# Nanobody variants against glycerophosphoryl diester phosphodiesterase

The target is glycerophosphoryl diester phosphodiesterase.

Target sequence: MLKKQGLLALVVVSLLSCTQMQEDPIIIGHRGARGHVVENSLPSIKKAIDLGSDAIEIDVFKIADGSIIVFHDDTVDRLTQATGPIEAYTKETLDTLTLEGGVKIPTLEQVLDLIDAKVVLNVELKGAGTAKPVHEILQSYIDNKGWKIEDFIISSFRWDELQAIRELNPKMPIGILTSEDIDGAIAEGEKLSAVAIHPHFKSLNSQNVDLMHERNFKIYPWTVNDTQDIKAMKIFKVDGIITDYPDRVQ

Starting nanobody: QVQLQESGGGLVQPGGSLRLSCAASGFTFSSYDMYWVRQAPEKGLEWVSTIDMDGSTTYYKDSVKGRFTVSRDNAKNTLYLQMNSLKPEDAAQYYCARANPEEPGSYYRGQGTQVTVSS

Modelled complex:
């Protein structure tokens, strides 16, 4: 009886362990589906969802009228017909600009309304002074629009902005962005009780992946586009892949 | 005070090469995306290339892709533009630039360096 119950428990544990150990990384659409549709746009985000993304990554700035807008570069030059710093615009003046395909630059609220809590949203804080207004918007959607706190991850290369998020909300999921400073990101992640580290994919090796997992961090490398690099990230057992091409990860 | 100083321009024949440099001071260089922009006579300012703060991501105007390479050395506070296979339409005053968030449509930039391409 004891050997028979022990054998059945071993089989069940083995099946559960095998399933958990073979779980594929989540798909995180970088600026939506930047490889298919102009980055950080409502159509790009919709495309990333349609392609099977588990999460969407976007970039935000606080602009001159206090609005939070979705845009990656600190100037409008690369992506619009205009020039100059994004933070010096207002919503009204940004609405006179278009992205490729005649598409408008969205607000954070427009992205939240589009996603409607159906996938996780990773919000990258790009500029200074973003933490408080971003948190206020996200909290309003948690309180009033059916979002849950676990539907969000706030990330930044500006670790002081992440500290400001933690001071405002002890439970908000935080991802530490870094290019190559894995040890520094681990230390900051422990300080801030972060859930993830978002390293540049070329900084990863077996040793630092194991270390991040031993310290209970999820690993979300960026920006992984080539099929060979995606395969290498799967071999490392990363927890998610930030990519311009969500369709390539499947 | 933000200071940017471009150098390395000159006269080349079509198909020639030049390497531009930009020395930066008065700000934490490694904390900012940097830009190359250019202005031909009687034309507006034209974006050429962007490089992010740690140098890991670069972007190019379509007309220069594959010919121009932007790079940076954060330890030396220096931005570079390698320009190969130069064409007459590349002739312009070239500026190293950083966003000026205080003024819409504005950059911090230097005095520029002249690139002339002539047969």
């Amino acid at each position: 009886m004891l050997k028979k119950q022990g054998l059945l428990a071993l089989v069940v544990v083995s099946l559960l362990s095998c399933t958990q150990m073979q779980e594929d990384p989540i798909i995180i659409g970088h600026r939506g589906a930047r490889g298919h549709v102009v980055e950080n746009s409502l159509p790009s985000i919709k495309k990333a969802i349609d392609l099977g993304s588990d999460a969407i990554e976007i970039d935000v700035f606080k602009i001159a009228d206090g609005s939070i807008i979705v845009f990656h570069d600190d100037t409008v030059d690369r992506l619009t017909q205009a020039t100059g710093p994004i933070e010096a615009y207002t919503k009204e003046t940004l609405d006179t600009l278009t992205l490729e395909g005649g598409v408008k630059i969205p607000t954070l609220e427009q992205v939240l309304d589009l996603i409607d809590a159906k996938v996780v949203l990773n919000v990258e804080l790009k500029g200074a002074g973003t933490a408080k207004p971003v948190h206020e918007i996200l909290q309003s959607y948690i309180d009033n629009k059916g979002w849950k706190i676990e539907d969000f991850i706030i990330s930044s290369f500006r670790w002081d902005e992440l500290q400001a998020i933690r001071e405002l909300n002890p439970k908000m999921p935080i991802g530490i962005l870094t290019s190559e400073d894995i040890d520094g990101a681990i230390a900051e992640g422990e300080k801030l009780s972060a859930v993830a580290i978002h390293p540049h994919f070329k900084s990863l090796n077996s040793q630092n992946v194991d270390l991040m997992h031993e310290r209970n961090f999820k690993i979300y490398p960026w920006t992984v586009n080539d099929t060979q690099d995606i395969k290498a990230m799967k071999i490392f057992k990363v927890d998610g892949i930030i990519t311009d091409y969500p369709d390539r990860v499947q | 005070q933000v200071q940017l100083q471009e150098s390395g321009g000159g006269l080349v024949q079509p198909g020639g090469s030049l390497r531009l440099s930009c020395a930066a001071s008065g700000f934490t260089f490694s904390s900012y995306d940097m830009y190359w922009v250019r202005q031909a006579p009687e034309k507006g300012l034209e974006w050429v290339s962007t490089i992010d703060m740690d140098g890991s991501t670069t972007y190019y105007k379509d007309s220069v892709k594959g010919r121009f390479t932007v790079s940076r050395d954060n330890a030396k506070n220096t931005l570079y533009l390698q320009m190969n296979s130069l064409k007459p339409e590349d002739a312009a005053q070239y500026y190293c630039a950083r966003a000026n968030p205080e003024e819409p449509g504005s950059y911090y930039r230097g005095q520029g360096t002249q690139v002339t391409v002539s047969s």

The structures and binding effects described here, however plausible, are computed rather than measured.

## CDR2 and CDR3

Problem 1. The starting binder, our first reference, receives T57→E and S106→G. T57 in CDR2 has no steady partner, and S106 in CDR3 grazes target G84 and P85. Do these mutations make predicted binding less effective?

Solution. No, more effective, and this variant becomes the reference. E57 forms salt bridges with target R31 and R34. Binder Y59 gains a hydrogen bond to target R34, and binder A99 settles against target D74. Charge pairing probably helps, though neither mutation is tested alone.

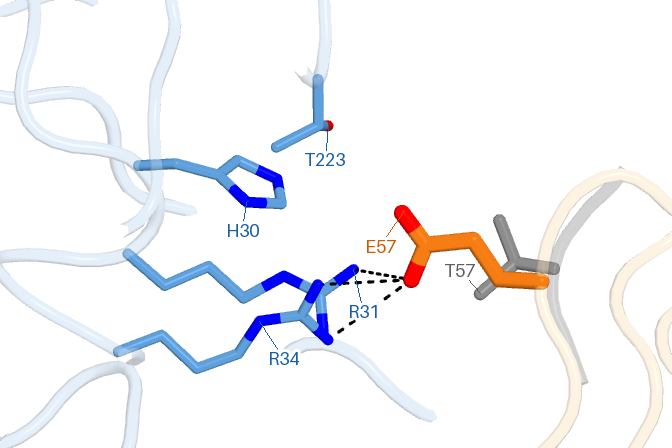
T57→E, with the old side chain gray, the new one orange, and target H30, R31, R34 and T223 blue. These views use one predicted model apiece and draw its polar contacts as dashes; the text counts only contacts that most of the models share.

Problem 2. In CDR3, E103→Y and G106→Q replace residues that brush target P85 and, respectively, A88 and G84. Describe the variant's predicted binding.

Solution. It binds more weakly than the reference in the model. No reliable pose emerges, so contacts cannot explain why.

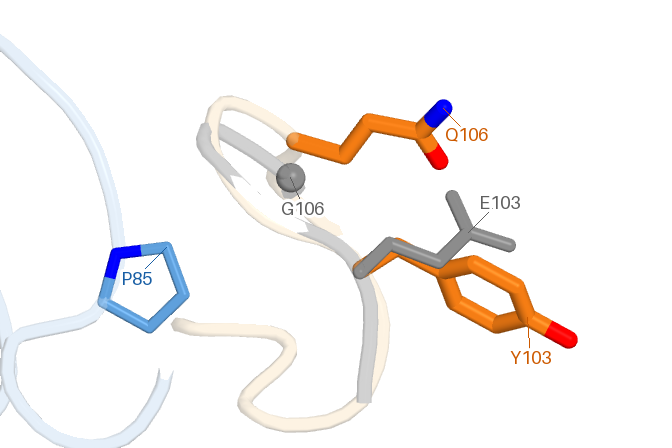
E103→Y and G106→Q beside target P85.

Problem 3. Binder N100 lightly touches target P85. If the N100→Q variant were made, would it be expected to lose grip?

Solution. No, its predicted grip stays about the same, and N100 is kept. Glutamine also just skims P85, suggesting that the longer amide adds little.

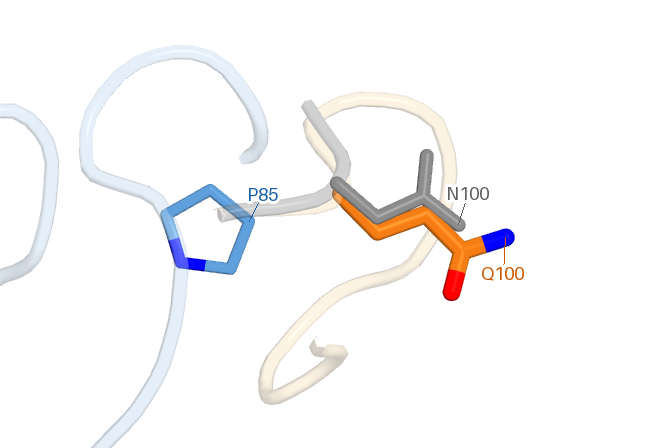
N100→Q beside target P85.

Problem 4. This step combines P101→R and Y107→L. Binder P101 grazes target P85, E87 and A88, while Y107 rests on target T75 and D77 and hydrogen-bonds to D77. Classify the variant as affinity-enhancing, affinity-reducing or neutral in the model.

Solution. Strongly affinity-reducing, by prediction, with no dependable pose. Leucine lacks tyrosine's ring and hydroxyl, a plausible cause, though R101 may contribute.

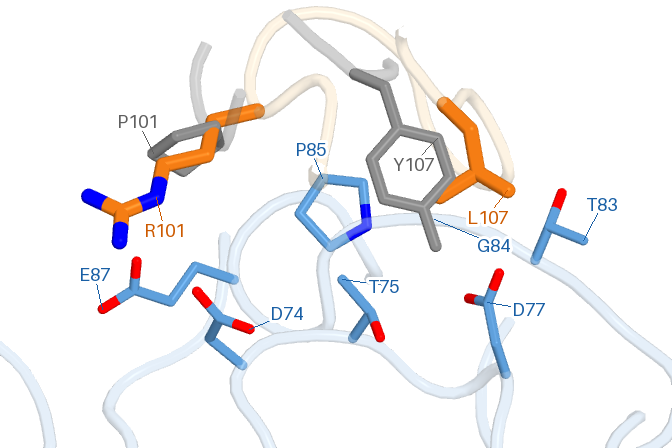
P101→R and Y107→L with target D74, T75, D77, P85 and E87.

## Around target D74, D77 and Y89

Problem 5. Binder D33 in CDR1 lies near the like-charged target D74, and binder G105 brushes target T83, G84 and P85. Do D33→S and G105→N make predicted binding less effective?

Solution. No, more effective, and both join the reference. S33 only grazes D74, while N105 hydrogen-bonds to target Y89. Relief of charge repulsion, the new bond, or both may explain the gain.

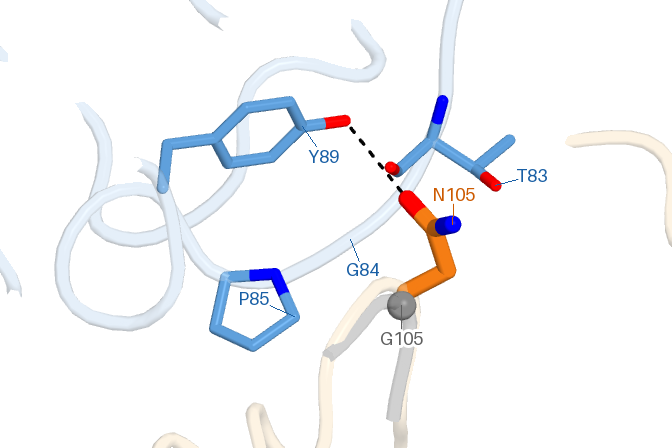
G105→N with target T83, G84, P85 and Y89.

Problem 6. Next come P101→E and Y107→L. Binder P101 still skims target P85, E87 and A88, and Y107 engages target T75 and D77. Describe the predicted binding.

Solution. It is far weaker than the reference's, and the pose is uncertain. Opposite charges at 101 fare alike, which casts suspicion on the shared Y107→L, although both variants also lose the proline.

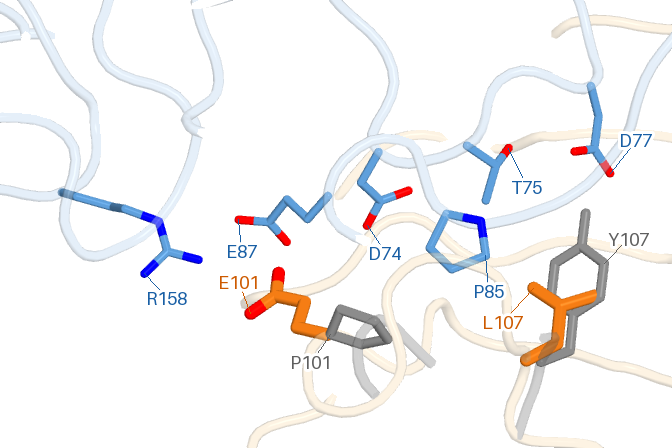
P101→E and Y107→L, laid onto the earlier pose, near target T75, D77, P85 and E87.

Problem 7. Binder Y59 in CDR2 hydrogen-bonds to target R34 and leans on R78, while binder N105 bonds to target Y89. Would a variant with Y59→W and N105→Q lose grip in the model?

Solution. Yes, its predicted grip loosens greatly. No trustworthy pose results. Tryptophan may fit poorly among the arginines, but its effect cannot be separated from glutamine's.

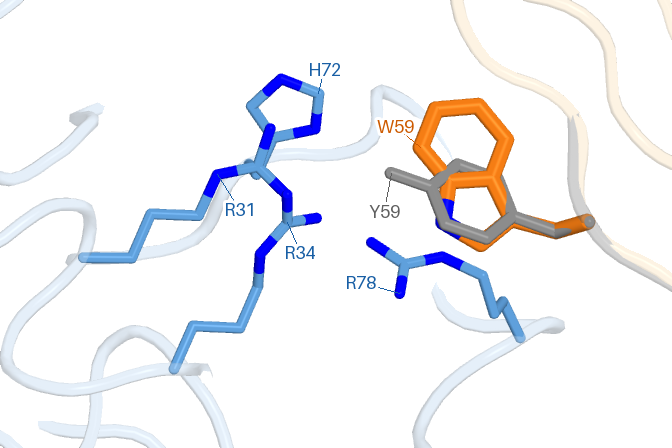
Y59→W, overlaid on the earlier pose, with target R31, R34, H72 and R78.

Problem 8. N105→Y replaces the binder's hydrogen-bond partner for target Y89, and G106→I replaces a glycine skimming target G84 and P85. Classify the predicted effect on affinity.

Solution. Strongly affinity-reducing in the model, which cannot place the binder reliably. Two bulky neighbors may crowd this stretch of CDR3.

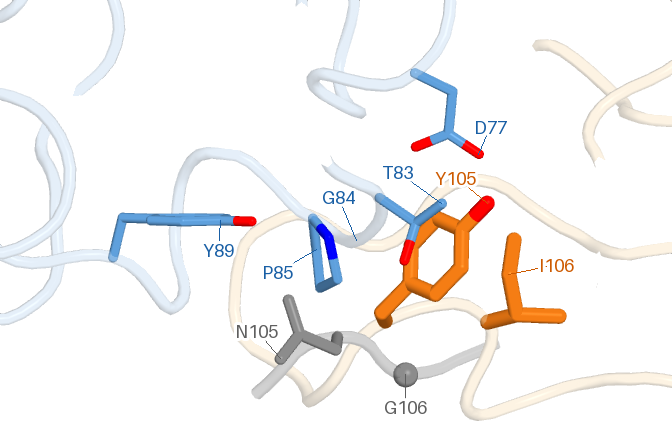
N105→Y and G106→I, overlaid on the earlier pose, with target D77, T83, G84, P85 and Y89.

Problem 9. Binder S33 and N100 lightly touch target D74 and P85, respectively. Do S33→H and N100→F make predicted binding less effective?

Solution. Yes, less effective. H33 merely brushes target H72 and D74, and F100 brushes P85. These faint contacts do not explain the loss.

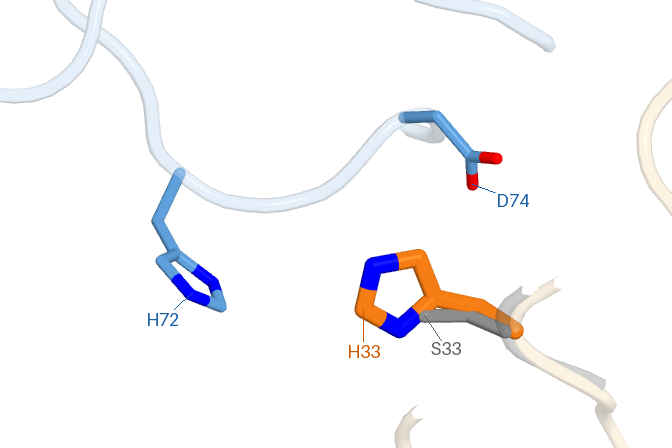
S33→H beside target H72 and D74.

## Around target R31, R34 and F157

Problem 10. E57→Q changes the binder residue salt-bridged to target R31 and R34, and N105→I changes the one bonded to target Y89. Describe the predicted binding.

Solution. It is far weaker than the reference's, with no settled pose. Neutral glutamine cannot form salt bridges, a likely cost, though isoleucine may share the blame.

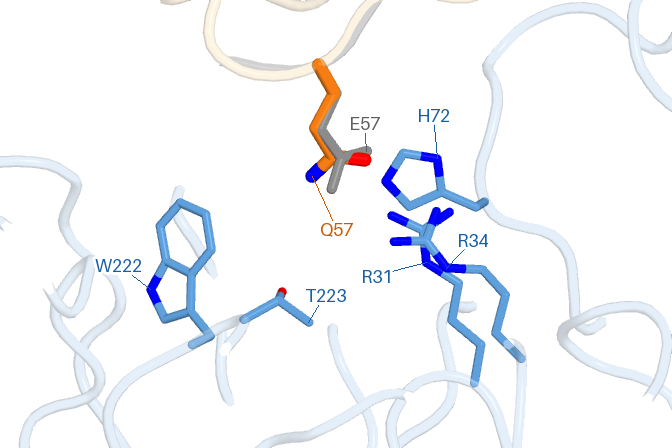
E57→Q, laid onto the earlier pose, with target R31, R34, H72, W222 and T223.

Problem 11. Binder M53 in CDR2 lies against target F157. If the M53→F variant were made, would it be expected to lose grip?

Solution. No, its predicted grip tightens greatly, and it becomes the reference. F53 meets the same partner. A rigid aromatic ring probably complements F157 better than flexible methionine does.

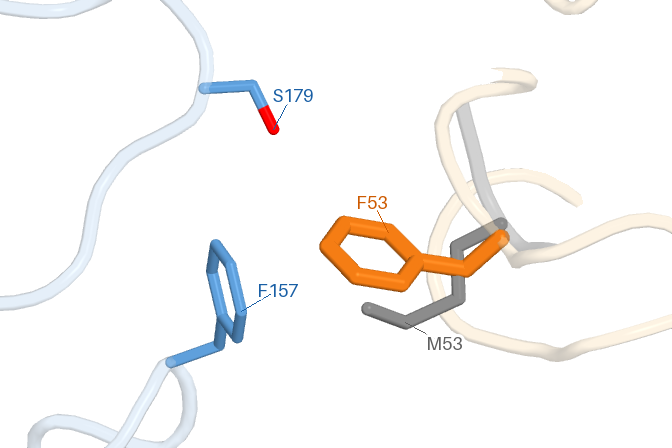
M53→F with target F157 and S179.

## CDR3 and the other binding loops

Problem 12. Binder G106 grazes target P85, while Y107 rests on target T75 and hydrogen-bonds to D77. Classify the predicted effect of G106→A with Y107→D.

Solution. Strongly affinity-reducing in the model, without a reliable pose. Aspartate removes the ring and may repel target D77, although alanine could also hurt.

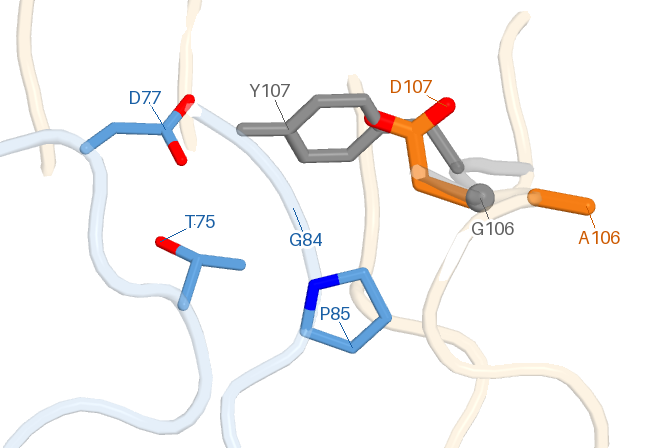
G106→A and Y107→D, overlaid on the earlier pose, with target T75, D77, G84 and P85.

Problem 13. In the current reference, binder N105 only skims target T83, G84, P85 and Y89. Does N105→T make predicted binding less effective?

Solution. No; about equally effective, and N105 stays. T105 has no steady partner, while binder P101 now presses on target P85. The earlier bond to Y89 therefore seems dispensable here.

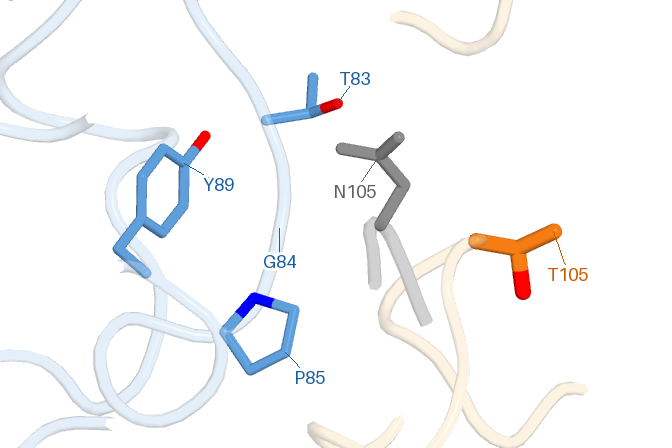
N105→T with target T83, G84, P85 and Y89.

Problem 14. Binder Y35 in CDR1 hydrogen-bonds to target D74 and T75 and lies against T75. S56 in CDR2 rests on target W222. Describe predicted binding after Y35→N and S56→E.

Solution. It is far weaker than the reference's. E56 contacts target W222 and H200, hydrogen-bonding to the latter, but N35 scarcely reaches T75. Losing tyrosine's reach probably outweighs the added contacts.

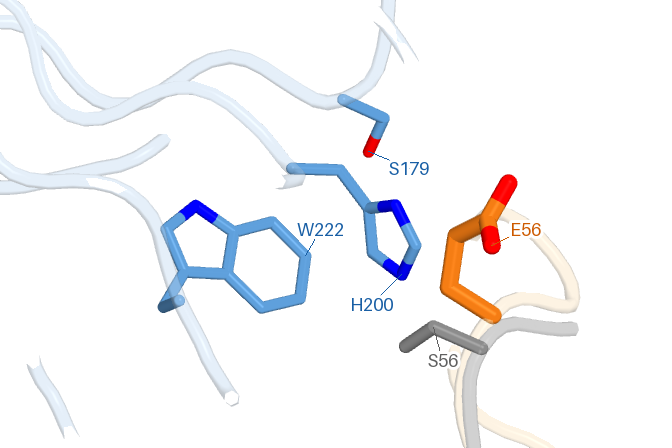
S56→E with target S179, H200 and W222.

Problem 15. Binder G106 makes only glancing contact with target P85. Would the G106→M variant be expected to lose grip?

Solution. Yes, its predicted grip loosens greatly. M106 settles against target G84 and P85, but binder Y107 loses its packing with target T75. Bulk here may displace the neighboring tyrosine, or the loop may need glycine's flexibility. Both ideas fit the losses in steps 2, 8 and 12.

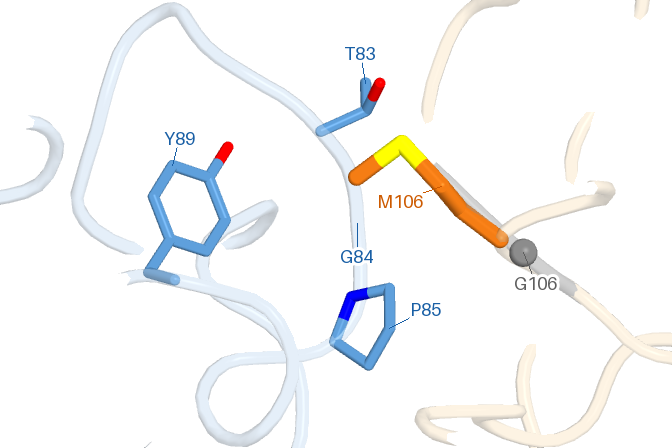
G106→M with target T83, G84, P85 and Y89.

Problem 16. P101→L replaces the binder proline that brushes target P85, E87 and A88. Classify the predicted effect on affinity.

Solution. Affinity-reducing, by prediction. L101 rests against target E87, and binder E57 gains a hydrogen bond to target T223. These gains leave the loss unexplained; perhaps proline's rigidity helps shape CDR3.

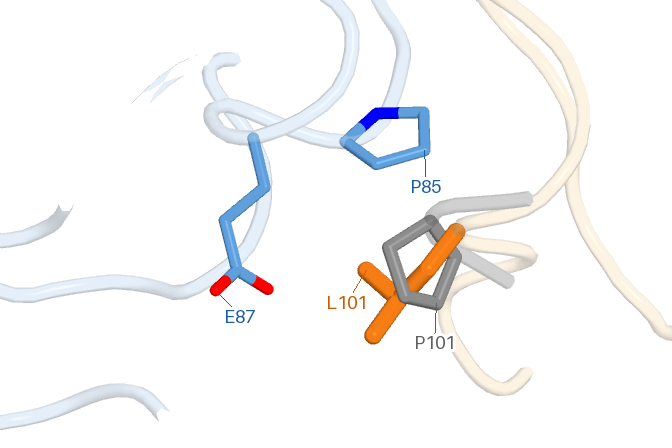
P101→L beside target P85 and E87.

Problem 17. Binder D54 in CDR2 touches and hydrogen-bonds to target S179, while Y107 engages target T75 and D77. Do D54→T and Y107→N make predicted binding less effective?

Solution. Yes, far less effective. T54 touches S179 without the bond, and N107 bonds to D77 but no longer lies against T75. Binder E57 gains a bond to target T223 but loses its salt bridge to R34. Binder Y35 loses its bond to target T75, and binder S56 its packing with target W222. The pair seems to unsettle the wider interface.

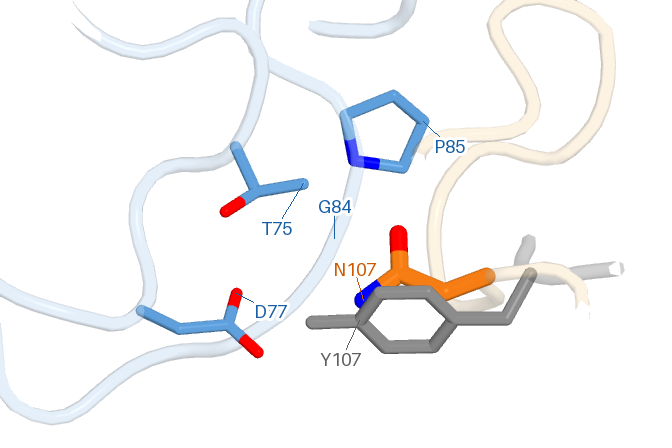
Y107→N with target T75, D77, G84 and P85.

## The whole interface

The best design is the reference from step 11, carrying D33→S, M53→F, T57→E, G105→N and S106→G. It is predicted to bind far better than the start.

Final sequence: QVQLQESGGGLVQPGGSLRLSCAASGFTFSSYSMYWVRQAPEKGLEWVSTIDFDGSETYYKDSVKGRFTVSRDNAKNTLYLQMNSLKPEDAAQYYCARANPEEPNGYYRGQGTQVTVSS

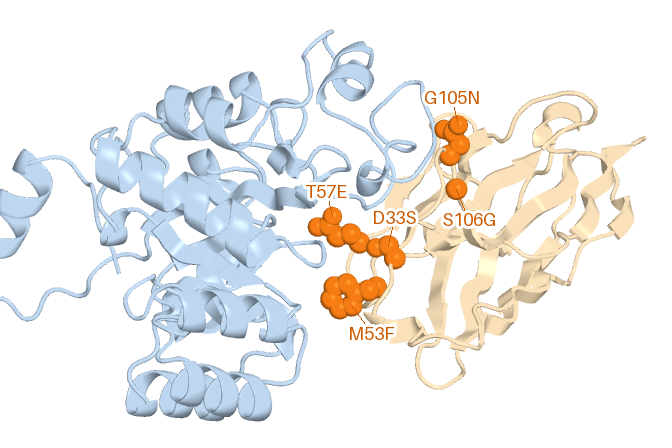
The final complex, with the target pale blue, the binder pale orange, and side chains that differ from the start as orange spheres.

In CDR2, the predictions favor an aromatic ring at 53 against target F157, the one gain traced to a single mutation. They also favor an acidic residue at 57 facing target R31 and R34, and tyrosines that combine packing with hydrogen bonding: Y35 at target D74 and T75, Y59 at target R31, R34 and R78, and Y107 at target T75 and D77. These preferences rest on paired mutations, as do those for a small neutral residue at 33 and for D54 beside target S179. Binder W47, S56 and A99 supply further packing.

In CDR3, the predictions favor keeping P101 and G106, while 105 accepts asparagine or threonine. They argue against placing acids beside target D74 or D77, shortening the interface tyrosines, and adding bulk near target G84 and P85, even when that bulk makes new contacts.